Designing a nanobody against an HxlR family regulator

How can one binder cover greasy helical surface while also satisfying the charged and polar groups around it? That is the problem posed by this site on the HxlR family transcriptional regulator from Arthrobacter sp. JUb115.

Target: MDEQPPWNVMVASCPSRTSLARIANKWTAMTVIALSKGRLRFGEIRKAVDGITGKVLADTLRDLERDGIVSRTAYDQMPPRVEYELTDLGQTLRQPLEALGQWAETHFTEVETARASYDEKLAAADIAVR

Starting nanobody: QVKLQESGGGLVQPGESLTLSCAVSVRNAGISSMGWYRQAPGKQREMVASILIFGVKIYLDSVKGRFTVSRDNTKNTVKLQMNSLKPEDTAIYYCNAELRGGGGYIDYWGQGTQVTVSS

In silico complex, binder last:
Amino acid sequence: MDEQPPWNVMVASCPSRTSLARIANKWTAMTVIALSKGRLRFGEIRKAVDGITGKVLADTLRDLERDGIVSRTAYDQMPPRVEYELTDLGQTLRQPLEALGQWAETHFTEVETARASYDEKLAAADIAVR
Amino acid sequence: QVKLQESGGGLVQPGESLTLSCAVSVRNAGISSMGWYRQAPGKQREMVASILIFGVKIYLDSVKGRFTVSRDNTKNTVKLQMNSLKPEDTAIYYCNAELRGGGGYIDYWGQGTQVTVSS
């Protein structure tokens, strides 16, 4: 019996790298988190994800729906009500994306301090060369 | 063991305000979200307001602008400020906390507190 070989994101030709790259997007992460407790309409997601534009959110939701991470339901009424929710696959992304967000918040000051030090070194080196 | 204790329900007149409070008796659990649901007689339980991880707040459409949810992470307490109450807000209000555990998420519920808005 033929078995599909295991996917490996450390292999250049592995197509799973595309999925990894797509979910490593901040708008994807924030959209998944906003949907964590149930169905929301487009406008509700947009309000929950501070700073996202309508175009970026529409593109993000389309890609997530295409990947089977989000499902879209249009209710037959006037005007039509459209809602989005995480699929079972999408629910599996909550934990890793929440962990990344927590890392960012926990270490923000340390990262910003390191960036300032690096920029000071570059500025000092530029002056010394002149 | 996770226990949720609600307080603040009662009987009020239309236009009045109430503050619901809920303490979650857990220390180092990974609380993902806290919030409030309600259930009126003959209706399904519905989310009223939730605070998700990173402070994202979600509200039921019919309460937006009238209700405000807030959370104190150090005390694991969630509050619901309910202003401009209407008879359709009459329901049992349940505190909810979602915790990370066992490779997934587990919802815990309080016993509920009655809110009644009379005409």

Numbering runs sequentially along each chain, without an antibody scheme. All structures and outcomes are model predictions, and experiments might disagree. Each variant is compared with the reference, the best design so far, and swaps always alter the binder.

Q: Binder I53 and F54 cover target I33, Y105 hydrogen-bonds to target Q95 and E98, and D107 pairs with target K37. Does I53T+F54K+Y105N+D107Q improve binding?

A: No, a large regression is predicted, with no reliable placement. Losing hydrophobic cover may contribute, but no swap is isolated.

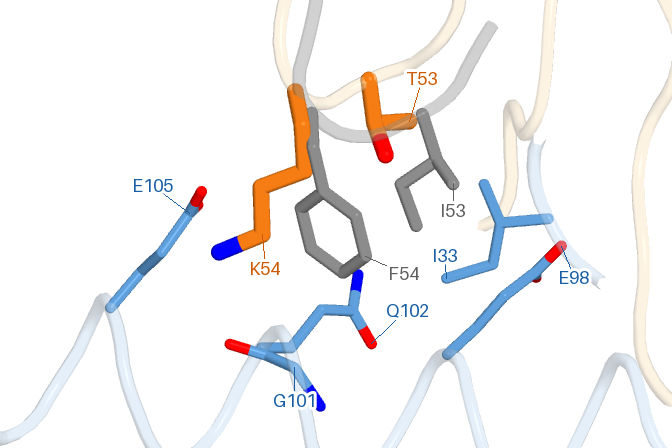
F54K and I53T on the reference pose near target I33 and E98, with old side chains gray, new ones orange and target residues blue. In every panel, a dashed line is a polar contact in that particular model; the text follows the consensus of the predictions, so the two can differ.

Q: Binder S33 touches target K37, while F54 spans target I33, E98, G101, Q102 and E105. Is S33D+F54N predicted to bind more strongly?

A: No, it appears to bind far more weakly. Aspartate near lysine looks attractive, but no trustworthy arrangement emerges to show them pairing.

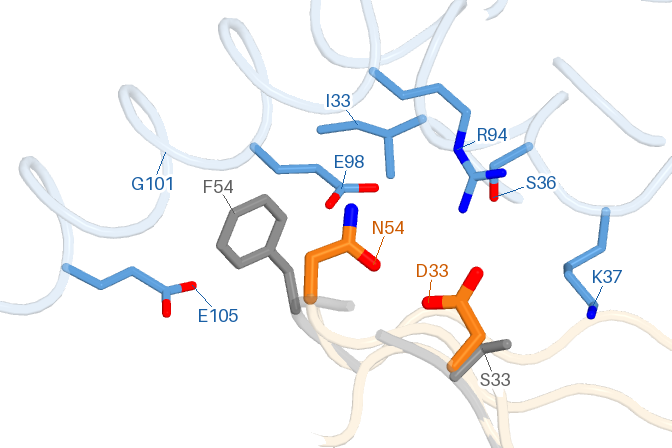
F54N and S33D on the reference pose near target I33 and K37.

Q: Binder F54 rests on target I33, and N96 hydrogen-bonds to target K37. Might F54Y+N96L bind more poorly?

A: Yes, poorer binding is expected. Y54 hydrogen-bonds to the target backbone at L97 and G101, but the binder shifts and L96 finds no lasting partner. Losing the lysine bond may outweigh the gains.

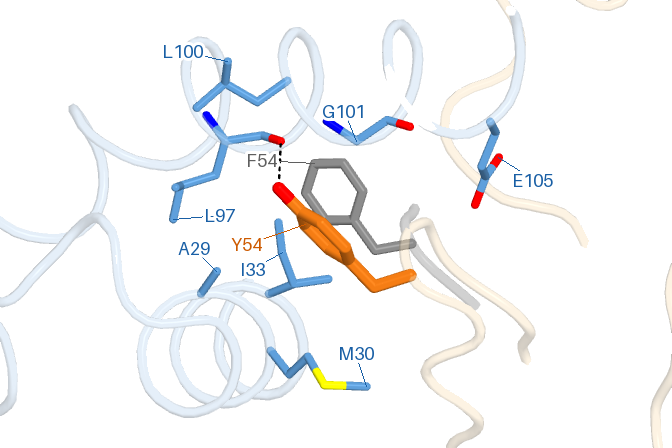
F54Y near target I33, L97 and G101, with the old binder laid onto the new pose.

Q: Binder S32 grazes target R94 and E98, while Y105 lies along both and target Q95. Could you check whether S32A+Y105L makes a stronger partner?

A: No, a weaker one is predicted. A32 touches target E98, but L105 keeps only target R94. Leucine cannot replace tyrosine's hydrogen bonds, a plausible cost.

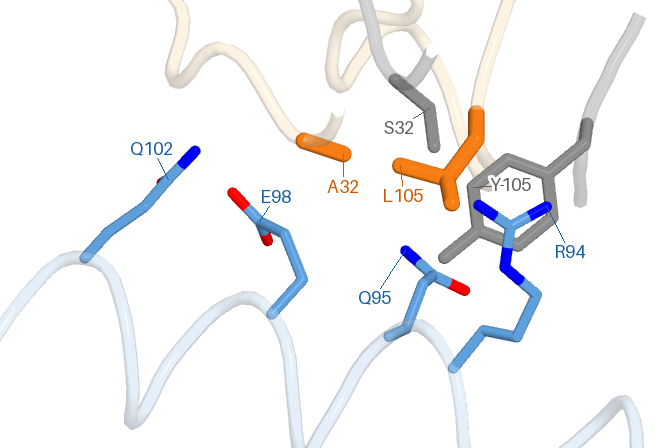
Y105L and S32A near target R94, Q95 and E98.

Q: Binder S32 skims target E98, L52 meets target A34 and K37, F54 covers target I33, and V56 touches target A48. With S32V+L52Y+F54W+V56F, does the binder hold on differently?

A: Yes, it is predicted to lose much of its hold. Its position becomes uncertain, perhaps because the larger side chains crowd the helices.

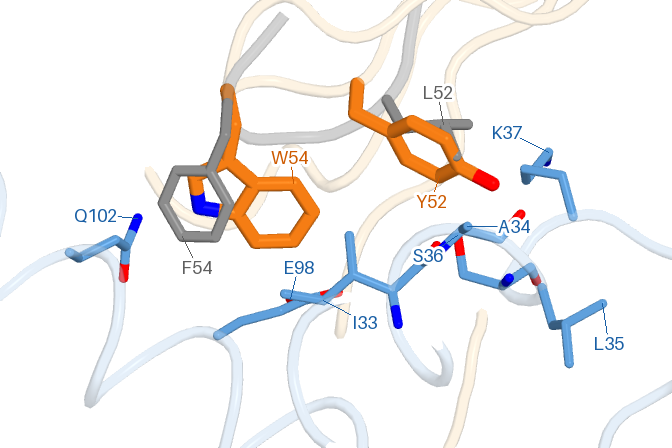
F54W and L52Y on the reference pose near target I33, A34 and K37.

Q: Binder F54 contacts target I33 and E105, and R100 forms a salt bridge with target E98. Is F54K+R100Y better, worse or a tie?

A: Far worse, by prediction, with no dependable geometry. Nearby glutamates might welcome lysine, but apparently not enough to offset losing the ring and the bridge.

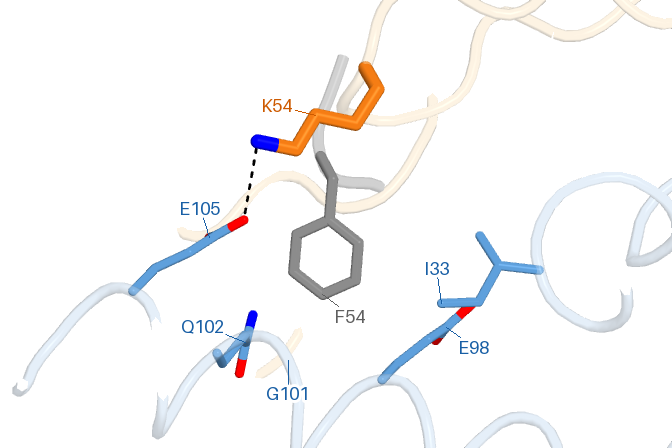
F54K near target I33, E98 and E105.

Q: Binder F54 lays its ring against target I33 and G101. Does F54N alone represent an improvement?

A: No, the computed regression is large, and the binder has no convincing placement. This isolates position 54, where a small polar amide probably cannot replace the ring's hydrophobic packing.

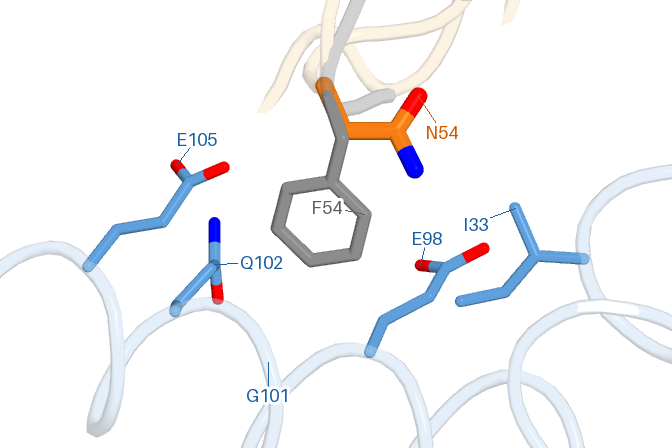
F54N on the reference pose near target I33 and G101.

Q: Binder S32 brushes target R94, L52 and F54 cover target A34 and I33 respectively, and the binder's E98 bridges target K37 and R94. Is S32R+L52F+F54W+E98L predicted to bind more strongly?

A: No, it appears far weaker. The new contacts are unresolved, leaving added bulk and lost charge pairing as suspects.

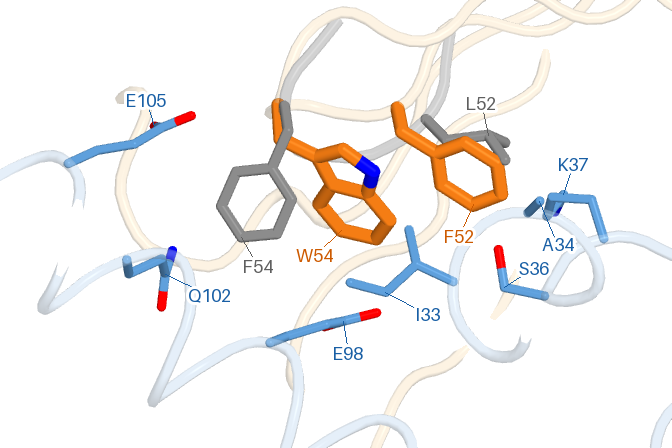
F54W and L52F on the reference pose near target I33, A34 and K37.

Q: Binder V56 touches target A48, and Y105 hydrogen-bonds to target Q95 and E98. Might V56L+Y105F bind more poorly?

A: No, similar binding is expected, so the reference stands. L56 adds target A34, while F105 keeps tyrosine's packing without its hydrogen bonds. Gain and loss may cancel.

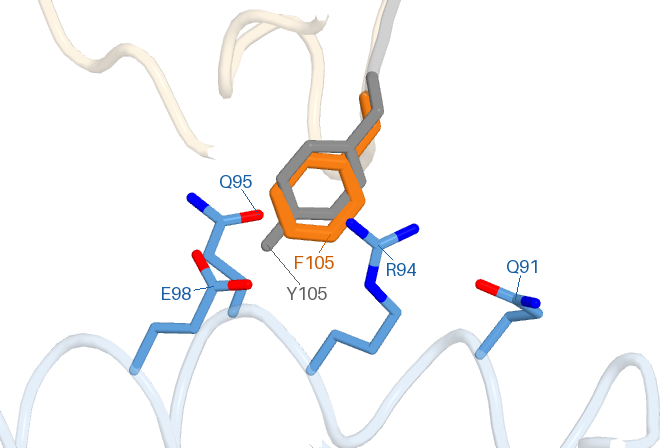
Y105F near target R94, Q95 and E98.

Q: Starting from those same contacts, does V56I+Y105H give the target a stronger partner?

A: Yes, a stronger one is predicted, and it becomes the reference. I56 reaches target M30, I33, A34 and A48, while H105 lies against target R94 and hydrogen-bonds to target E98. Fuller hydrophobic coverage alongside a retained polar bond may explain the joint gain.

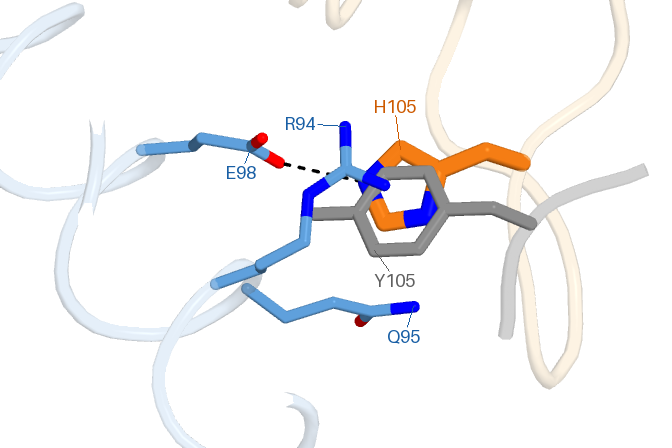
Y105H near target R94, Q95 and E98.

Q: Binder I58 leans on target L40. With I58L, does the binder hold on any differently?

A: Yes, its modelled hold improves, and the swap is kept. L58 now rests against target K37. Moving the branch point outward may suit the hydrocarbon stretch of that lysine.

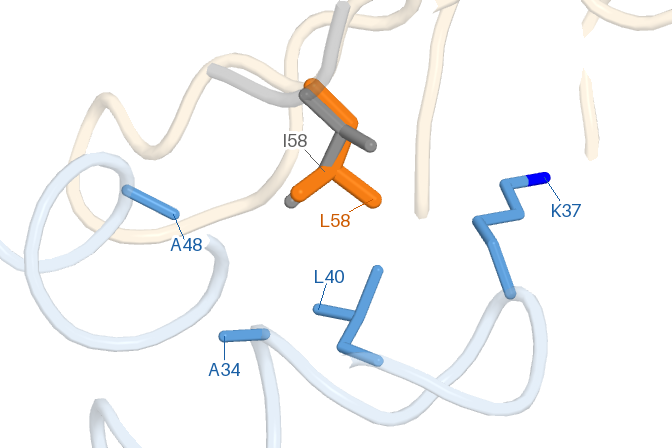
I58L near target K37 and L40.

Q: Binder S32 now hydrogen-bonds to target E98, and I53 touches target E98 and G101. How would you tag S32D+I53H: better, worse or tie?

A: Much worse in the prediction, with no settled placement. Aspartate may repel the target glutamate, though histidine could also fit badly.

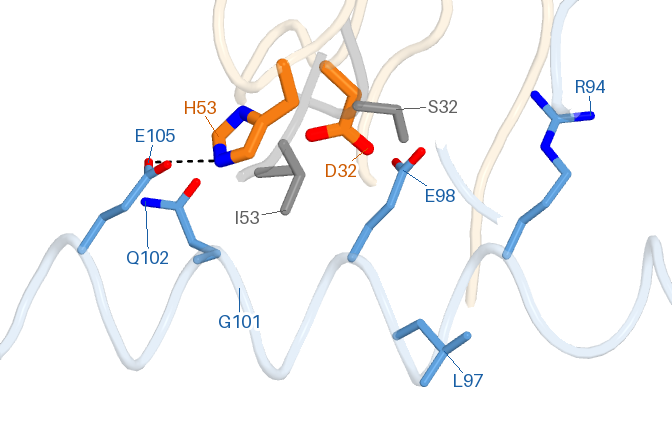
I53H and S32D near target E98 and G101.

Q: Binder A29 bonds through its backbone to target Q102, which G30 grazes. I56 covers the patch around target A34, and H105 bonds to target E98. Does A29L+G30P+I56V+H105Y improve binding?

A: No, a regression is predicted. L29 and P30 make no persistent contact, and V56 retains only target A48. Y105 regains its bond to the target Q95 backbone, apparently without making up for those losses.

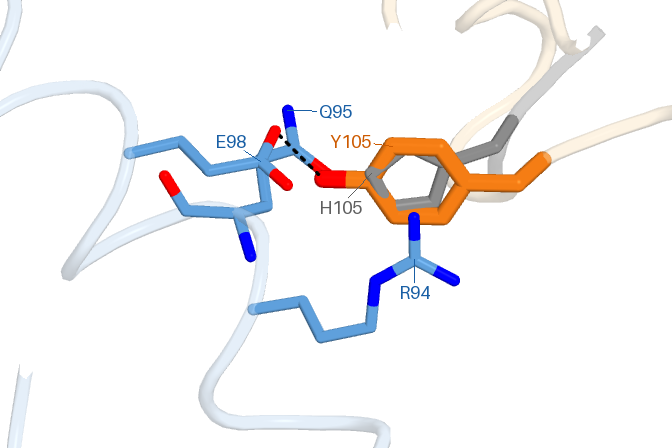
H105Y near target R94, Q95 and E98.

Q: Binder I53 and F54 both meet target G101. The binder's own G101 skims target Q95, to which G104 makes a backbone hydrogen bond. Is I53V+F54Y+G101A+G104Y predicted to bind more strongly?

A: No, it appears comparable and is set aside. V53 meets target I33 and E98, Y54 bonds to the target backbone at L97 and G101, and A101 and Y104 preserve the glycines' contacts. The new bonds may merely repay the cost of stripping water from tyrosine's hydroxyl.

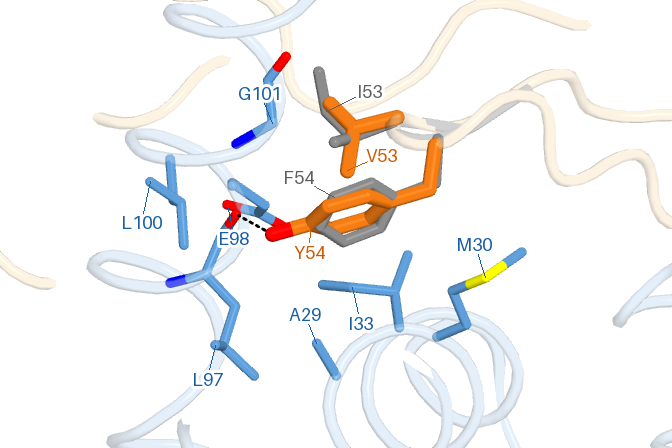
F54Y and I53V near target I33, L97 and G101.

Q: Binder G30 brushes target Q102, I53 touches target E98 and G101, binder G101 grazes target Q95, and G102 has no regular partner. Might G30P+I53V+G101F+G102R bind more poorly?

A: No, better binding is expected, and all four swaps enter the reference. V53 meets target I33 and E98, and the F101 backbone bonds to target Q95 as the G104 backbone lets go. P30 and R102 make only glancing contact, while binder R100 gains target A99 and H105 bonds to target R94. Loop reshaping may be responsible, but no single swap can be credited.

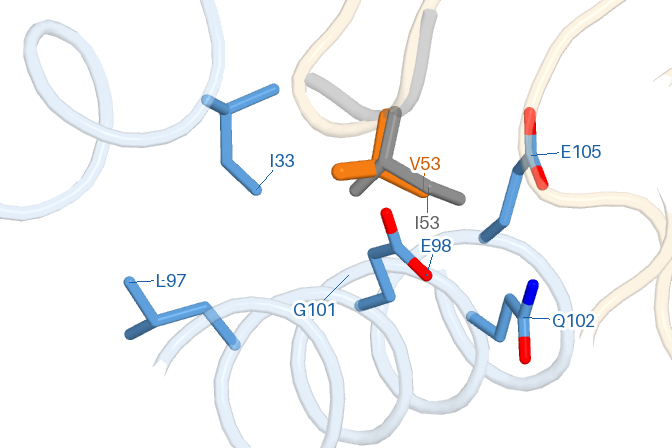
I53V near target I33, E98 and G101.

Q: Binder S32 hydrogen-bonds to target E98. Could you check whether S32L makes a stronger partner?

A: No, a far weaker one is predicted. L32 touches that glutamate without bonding, and binder R100 loses its packing against target E98 and A99 and its bond to target Q102. This spot seems to need a small hydrogen-bond donor that leaves room for its neighbours.

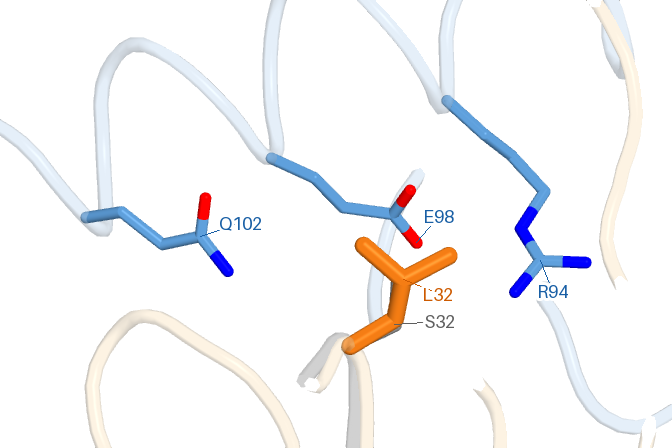
S32L near target R94, E98 and Q102.

Q: Binder S33 hydrogen-bonds to target K37, while V53, F54 and I56 surround target I33. With S33G+V53T+F54L+I56M, does the hold change?

A: Yes, the computed hold drops sharply. G33 loses contact, T53 adds a bond to target Q102, and M56 keeps isoleucine's partners. L54 trades target M30 and L97 for the polar Q102 and E105. Thinner hydrophobic packing and the missing serine bond are possible causes.

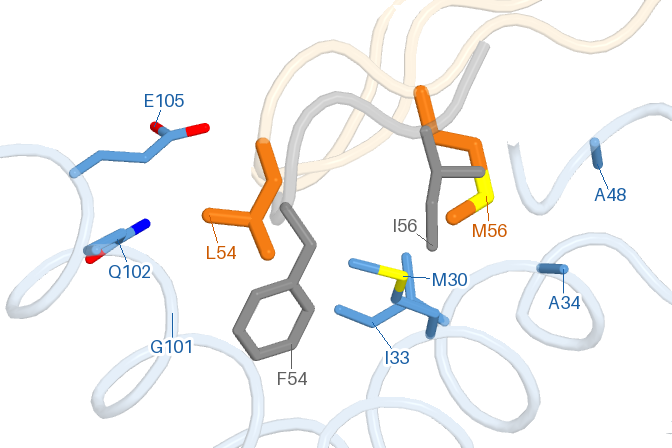
F54L and I56M near target M30, I33 and G101.

The best design carries G30P+I53V+I56I's parent swap V56I, together with I58L+G101F+G102R+Y105H, and is predicted to bind far better than the start, with a confidently modelled interface.

Final nanobody: QVKLQESGGGLVQPGESLTLSCAVSVRNAPISSMGWYRQAPGKQREMVASILVFGIKLYLDSVKGRFTVSRDNTKNTVKLQMNSLKPEDTAIYYCNAELRFRGGHIDYWGQGTQVTVSS

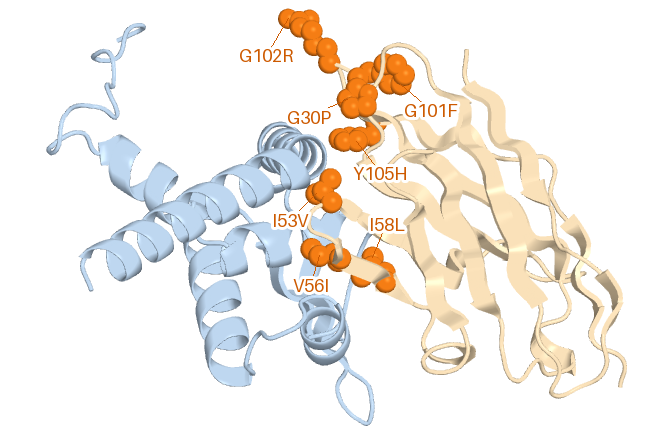
The final complex, with the target pale blue, the binder pale orange and side chains that differ from the start as orange spheres.

The predictions favor a hydrophobic CDR2 fitted around target M30, I33 and A34: leucine at binder position 52, a compact branched residue at 53, phenylalanine at 54 and isoleucine at 56, with leucine at 58 against target K37. Around it they favor matched polar groups. Binder S32, R100 and H105 engage target E98, binder S33 bonds to target K37, and binder E98 pairs with target K37 and R94.

Single swaps support the choices at 32, 54 and 58, while the rest depend on combined swaps and modelled contacts. The predictions argue most clearly against asparagine at 54 and leucine at 32, and more tentatively against lysine at 54, enlarging several CDR2 residues together, or removing the CDR3 salt bridges at 98 and 100.